Biochemist: How does the starting nanobody sit on its target, an Hpt domain-containing protein from Hydrogenophaga?

The target is: MFDPSKLELLIGPAPDAQRHVLEKLVEELRAALPAMQQACQENQWQVVQNYAHKYRGTSAVVGASSCAEVLGLLEHAIIVSETQPVPQLLASLNEAIANFEHAVIVHLQTLGALNERPDNH

The starting binder is: QVQLVETGGGLVQAGGSLRLSCAASGNTSGINVMGWYRQAPGKQRELVAAIILGFILLYADSVQGRFTISRDNAKNAVYLQMNSLTPEDTAVYFCNAAKTFPQFLQGGNGYWGQGTQVTVSS

Modelled complex:
């Protein structure tokens, strides 16, 4: 899912900085998924592993825990040469990215509500 | 534990360009932030640019639009492309690295290299 305490540890509490990091990560994951899917279709397993390794670390540090978990399973499957589940793991990654994106929207709305002043002057 | 070496400084005319490089060696595990500080004579060291996780770019207002930070993860290197230089950019430029952005703002891992001198003549 999403652990906002990891994001705060990495970036600090500032809402604009958190928004920037989270939006960039969602953008990166959304771009990486079709590249991994194409590489999987072409049996380019080293390419899939390189993406999985990079974004597993990035996702874990930001607190995108479900994304990091699925990316870890992808990386492991390729390392042990058990690639039969990779297409299903990529489908699971797509779902994890969507769930993370939704959690980001909720988190940023919470930050916006806390920072807004209900003052009609 | 982590060693940072800056290169690429020099003398350049105003309006010119330079590209700085920073090579990291040692245990770079867990380094999530790299970037550049500069220090002009008689002034405090100031943040110039940072790159977080290899793709999130932050710049000081004074360099926004003129400087570009980038990172090569395979080489553990960070670069600063400096365009449209002015005499006010004259300083020693230092690379730094840290596990978190708040740590980076407090001086990273506490190690500063010798830096690389950038001199911009009018």
């Amino acid at each position: 899912m999403f652990d906002p305490s990891k994001l705060e540890l990495l970036i600090g509490p500032a809402p604009d900085a958190q928004r920037h990091v989270l939006e960039k990560l969602v953008e990166e994951l959304r771009a990486a998924l079709p590249a991994m899917q194409q590489a999987c279709q072409e049996n380019q397993w080293q390419v899939v592993q390189n993406y999985a390794h990079k974004y597993r670390g990035t996702s874990a540090v930001v607190g995108a825990s479900s994304c990091a978990e699925v990316l870890g399973l992808l990386e492991h499957a390729i390392i042990v040469s058990e690639t039969q589940p990779v297409p299903q793991l990529l489908a699971s990654l797509n779902e994890a990215i969507a769930n993370f994106e939704h959690a980001v929207i909720v988190h940023l709305q919470t930050l916006g509500a806390l920072n807004e002043r209900p003052d009609n002057h | 534990q982590v060693q940072l070496v800056e290169t690429g400084g020099g003398l350049v005319q105003a309006g010119g360009s330079l590209r700085l490089s920073c090579a990291a060696s040692g245990n770079t595990s867990g380094i999530n932030v790299m970037g550049w500080y500069r220090q002009a004579p008689g002034k405090q060291r100031e943040l110039v640019a940072a790159i977080i996780l290899g793709f999130i770019l932050l710049y000081a207002d004074s360099v926004q639009g003129r400087f570009t930070i980038s990172r090569d993860n395979a080489k553990n290197a960070v670069y600063l492309q400096m365009n449209s230089l002015t005499p006010e950019d004259t300083a020693v430029y230092f690379c730094n690295a840290a596990k978190t952005f708040p740590q980076f703002l407090q001086g990273g891992n506490g190690y500063w290299g010798q830096g690389t001198q950038v001199t911009v003549s009018s």

Structural biologist: All structures and outcomes here are computed predictions, not measurements. Numbering is sequential along each chain. The binder's Asn32 in CDR1, Ile52 and Leu53 in CDR2, and Thr100, Phe101 and Pro102 in CDR3 gather around the target's helical Leu9, Leu10 and Ile11. In CDR2, Ile56 meets target Val21, while Phe55 lies against target Lys24, Leu25, Glu28 and Thr58.

Biochemist: Call the best design so far the parent. What would you expect from lysine in place of its Leu58, serine in place of Thr100 and Gly110, and valine in place of Pro102?

Structural biologist: Probably much weaker binding, with no reliable placement. In the parent, Thr100 rests on target Leu9 and Leu10, and Pro102 on target Ile11. Losing a methyl group and proline's rigidity may loosen CDR3, but no substitution is isolated.

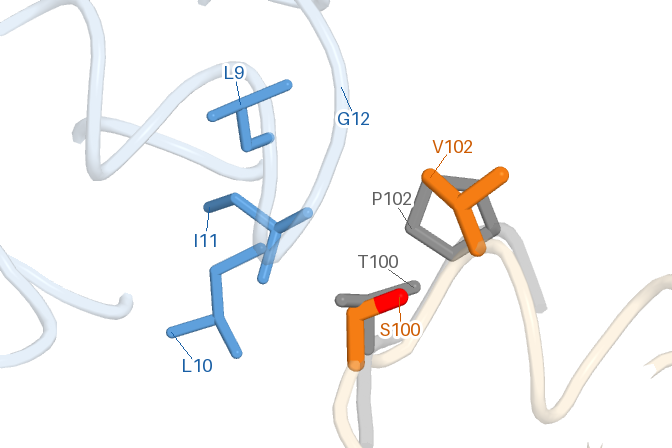
Valine in place of Pro102 and serine in place of Thr100, with old side chains gray, new ones orange, and target Leu9, Leu10, Ile11 and Gly12 blue. The close-ups each come from a single predicted structure, whose polar contacts are dashed; the text counts only contacts that most of the models share.

Biochemist: Could glycine in place of Ile56, methionine in place of Leu57, valine in place of Lys99 and leucine in place of Phe101 tighten the hold?

Structural biologist: No, the predicted hold is far looser, and the pose uncertain. Glycine removes the side chain touching target Val21. The parent's Phe101 contacts target Ile11 and forms a backbone-to-backbone hydrogen bond with target Leu10, so either loop could suffer.

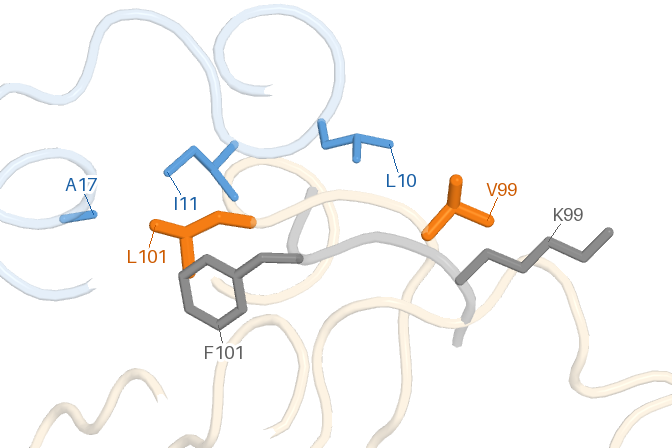
Leucine in place of Phe101 and valine in place of Lys99, with target Leu10, Ile11 and Ala17.

Biochemist: How does binding shift with leucine in place of Asn32 and Phe101, glycine in place of Leu53 and valine in place of Phe55?

Structural biologist: Sharply downward in the prediction, with no dependable pose. The parent's Leu53 bridges target Leu10 and Thr58. Shrinking it along with Phe55 plausibly strips away much of CDR2's hydrophobic contact, though the other substitutions may contribute.

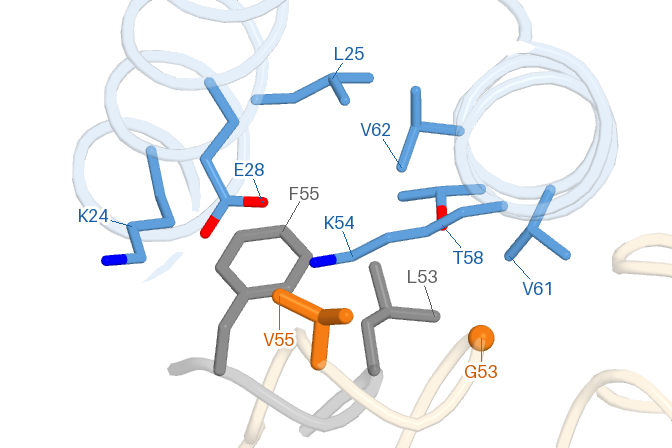
Valine in place of Phe55 and glycine in place of Leu53, with target Leu25, Glu28 and Thr58.

Biochemist: Predict target engagement with leucine in place of Asn32 and Phe101, valine in place of Ile56 and lysine in place of Leu58.

Structural biologist: Probably far weaker, without a convincing fit. Valine shortens the side chain against target Val21, and lysine adds charge where Leu58 grazes target His20. Neither effect can be separated from those of the new leucines.

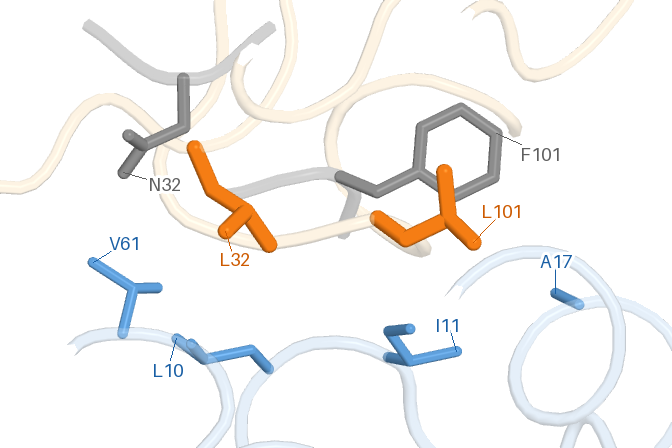
Leucine in place of Phe101 and Asn32, with target Leu10, Ile11 and Val61.

Biochemist: What is the expected affinity change for valine in place of Phe55 alone?

Structural biologist: A large predicted decrease, leaving the placement unresolved. The ring spans target Lys24, Leu25, Glu28 and Thr58, where even the charged residues offer nonpolar stems. Valine is hydrophobic too, but presumably too short to cover them.

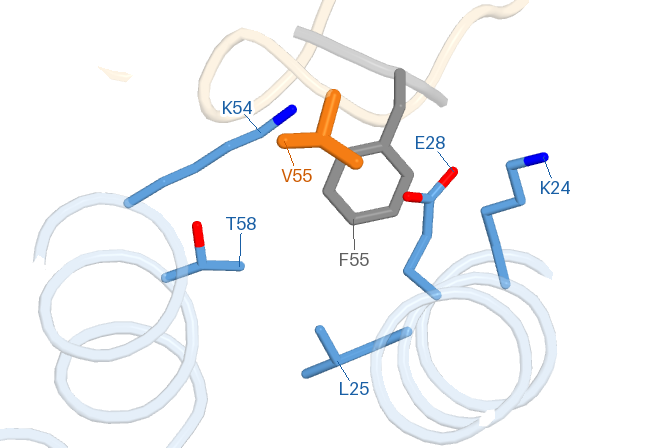
Valine in place of Phe55, with target Lys24, Leu25, Glu28 and Thr58.

Biochemist: How does a variant with methionine in place of Asn32 rank against the parent?

Structural biologist: Far below it in predicted binding, with no trustworthy pose. The compact, polar Asn32 sits against target Leu10. Methionine might seem a natural partner for leucine, but its longer chain may not fit there.

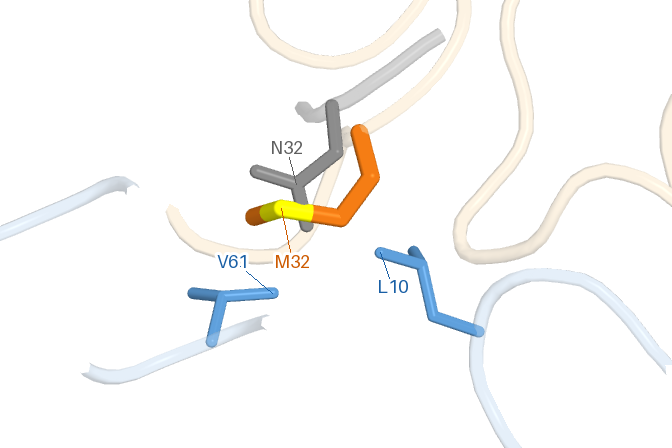
Methionine in place of Asn32, with target Leu10 and Val61.

Biochemist: What would you expect glutamine in place of Leu57 to do to binding?

Structural biologist: Probably strengthen it, so this variant becomes the parent. Leu57 in CDR2 only brushes target His20, whereas Gln57 makes a backbone hydrogen bond to it. Since that bond uses the backbone, the polar side chain may help indirectly, by letting the loop settle.

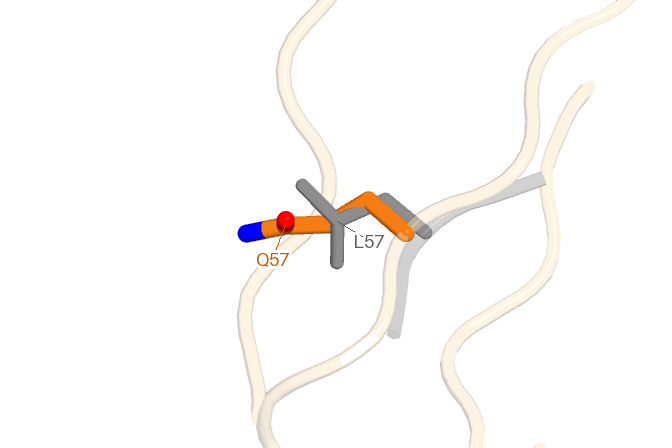
Glutamine in place of Leu57, with no target residue close enough to draw.

Biochemist: Could phenylalanine in place of Leu53 give a tighter hold?

Structural biologist: No, a much looser one is predicted, and the binder finds no clear position. In this parent, Leu53 nestles against target Leu10. A rigid aromatic ring may be too bulky for that space.

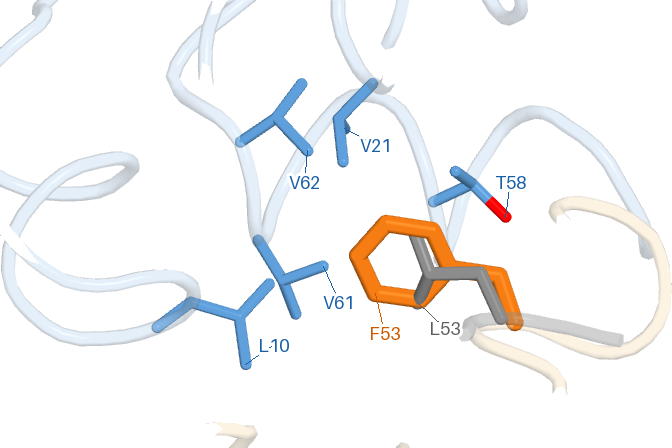
Phenylalanine in place of Leu53, with target Leu10, Thr58 and Val61.

Biochemist: How does binding shift, if at all, with tyrosine in place of Phe104?

Structural biologist: Predicted binding shifts downward. Neither ring at this CDR3 position keeps a lasting contact with the target, and the binder's Leu53 actually gains one with target Val61. The contacts don't explain the decline.

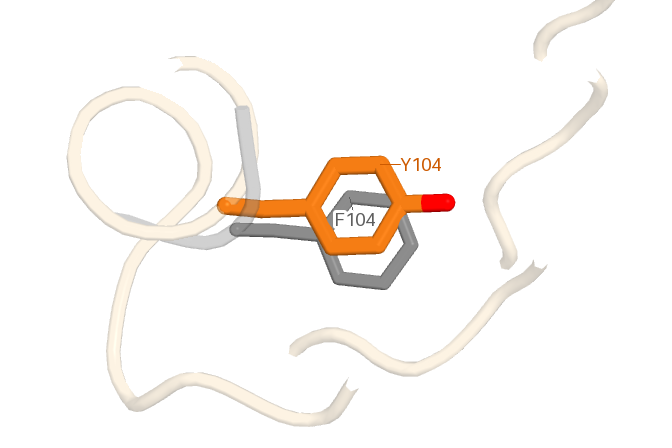
Tyrosine in place of Phe104, with no target residue close enough to draw.

Biochemist: What happens to engagement with threonine in place of Leu58 and isoleucine in place of Thr100, Phe101 and Pro102?

Structural biologist: It is predicted to weaken greatly, and no reliable complex emerges. Consecutive beta-branched residues could distort the stretch of CDR3 that covers target Leu9 through Ile11 and bonds to the target backbone. The new threonine may also matter.

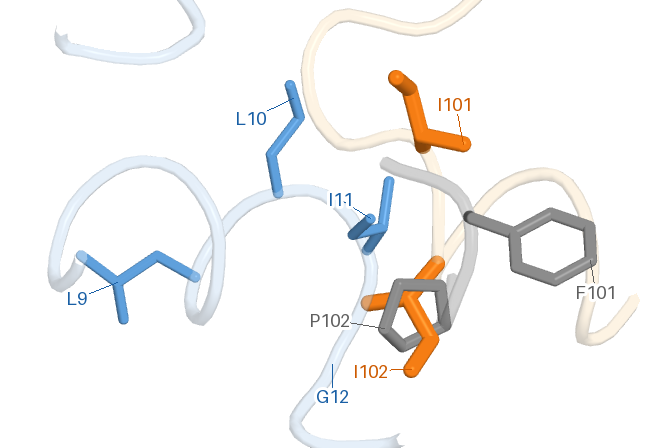
Isoleucine in place of Pro102 and Phe101, with target Leu9, Leu10 and Ile11.

Biochemist: What affinity change do you expect from phenylalanine in place of Asn32, isoleucine in place of Leu53, threonine in place of Leu58 and tyrosine in place of Phe101?

Structural biologist: A large computed decrease, with the pose in doubt. The parent's Asn32, Leu53 and Phe101 all meet target Leu10, so extra bulk and altered branching may crowd it. I can't single out a cause.

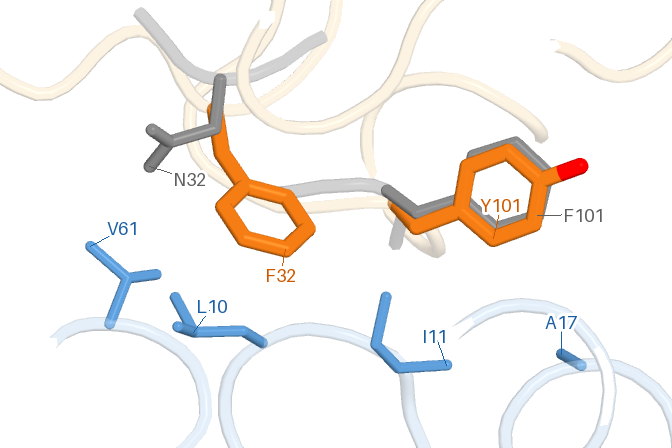
Tyrosine in place of Phe101 and phenylalanine in place of Asn32, with target Leu10, Ile11 and Val61.

Biochemist: Where does serine in place of Phe55 rank?

Structural biologist: Far below the parent in modelled binding. Serine hydrogen-bonds to target Glu28, and the binder's Leu53 picks up target Thr58 and Val61, but the ring's broad packing disappears. Together with the valine result, this suggests that the site needs a large nonpolar surface.

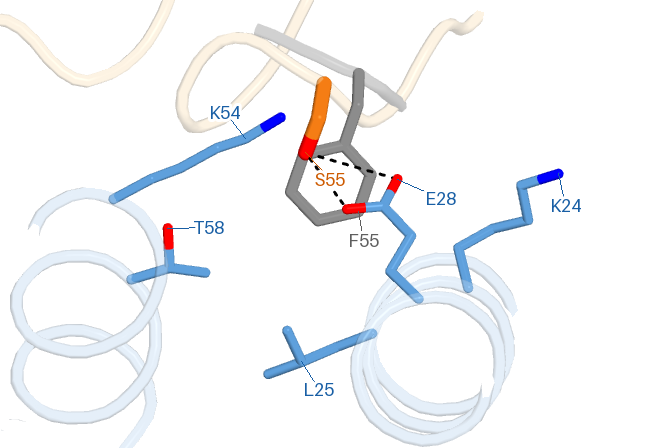
Serine in place of Phe55, with target Lys24, Leu25, Glu28 and Thr58.

Biochemist: What would you expect from asparagine in place of Thr100, methionine in place of Phe101, tyrosine in place of Phe104 and glycine in place of Leu105?

Structural biologist: Much stronger predicted binding, making this the parent, with Gln57 retained. Asn100 still lies against target Leu9 and Leu10. Met101 keeps both the backbone bond to target Leu10 and the contact with target Ile11. Positions 104 and 105 make no persistent contact before or after.

Elsewhere, the binder's Asn32 and Leu53 trade target Leu10 for Val61, its Ile52 gains target Leu10, and its Phe55 loses target Leu25. Flexible methionine and glycine might let the loops reseat, but the gain belongs to the whole set, which includes a tyrosine that is unfavorable alone.

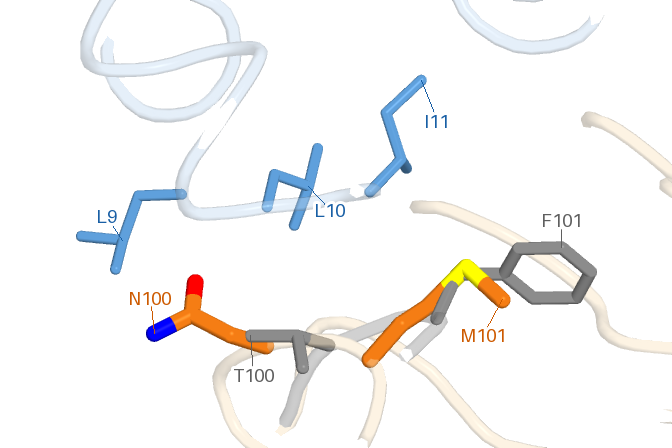
Asparagine in place of Thr100 and methionine in place of Phe101, with target Leu9, Leu10 and Ile11.

Biochemist: Could phenylalanine in place of Val33, valine in place of Ile52, histidine in place of Asn100 and methionine in place of Gln103 tighten the hold?

Structural biologist: No, the modelled hold is looser. Val52 and His100 keep the same partners, and Met103 settles against target Gly12. However, position 33 in CDR1 loses its glancing contact with target Leu10, and Phe55 loses target Thr58. Those losses may outweigh the gain.

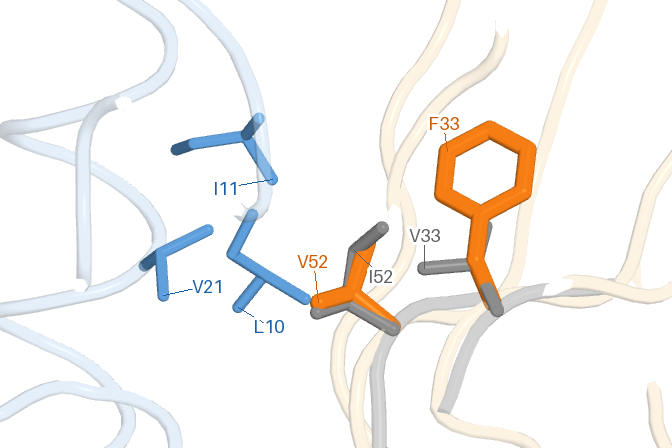
Valine in place of Ile52 and phenylalanine in place of Val33, with target Leu10, Ile11 and Val21.

Biochemist: How does binding shift with glutamine in place of Leu53, leucine in place of Asn100 and Gln103, and phenylalanine in place of Met101?

Structural biologist: It is predicted to fall steeply, with no secure placement. The parent's Leu53 rests on target Thr58 and Val61, where burying a polar amide could be costly. The CDR3 substitutions may share responsibility.

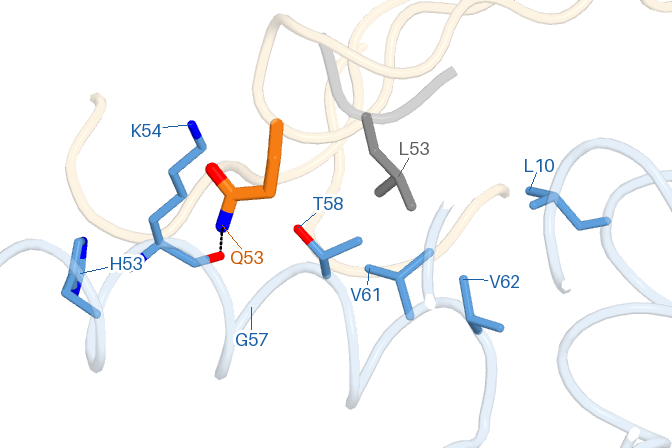
Glutamine in place of Leu53, with target Leu10, Thr58, Val61 and Val62.

Biochemist: Which design comes out best overall?

Structural biologist: The one carrying Gln57, Asn100, Met101, Tyr104 and Gly105. Its interface is confidently modelled, and its predicted binding is far better than the starting design's.

Its sequence is: QVQLVETGGGLVQAGGSLRLSCAASGNTSGINVMGWYRQAPGKQRELVAAIILGFIQLYADSVQGRFTISRDNAKNAVYLQMNSLTPEDTAVYFCNAAKNMPQYGQGGNGYWGQGTQVTVSS

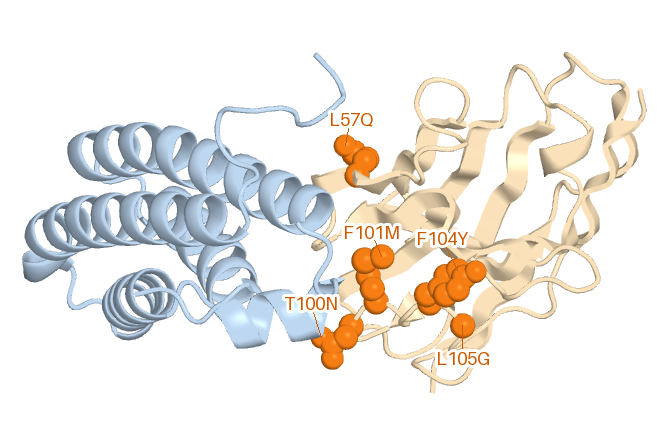
The whole final complex, with the target pale blue, the binder pale orange and side chains that differ from the start as orange spheres.

Biochemist: So what does this target want from a binder?

Structural biologist: The predictions favor closely fitted hydrophobic packing from CDR2: Ile52 on target Leu10 and Ile11, Leu53 on target Thr58 and Val61, and aromatic Phe55 on target Glu28 and Thr58. Ile56 covers target Val21 and Lys24, and Leu58 covers target Ala17, His20 and Val21. Polar Gln57 adds a backbone bond to target His20, while compact Asn32 meets target Val61.

In CDR3, they favor covering target Leu9 through Ile11 and keeping the backbone bond to target Leu10, as Asn100 and Met101 do within their set of substitutions.

They most clearly disfavor a small residue at binder position 55, phenylalanine at 53 and methionine at 32. Trimming Ile56, charging position 58 or replacing Pro102 also looks risky, although that evidence comes only from combined substitutions.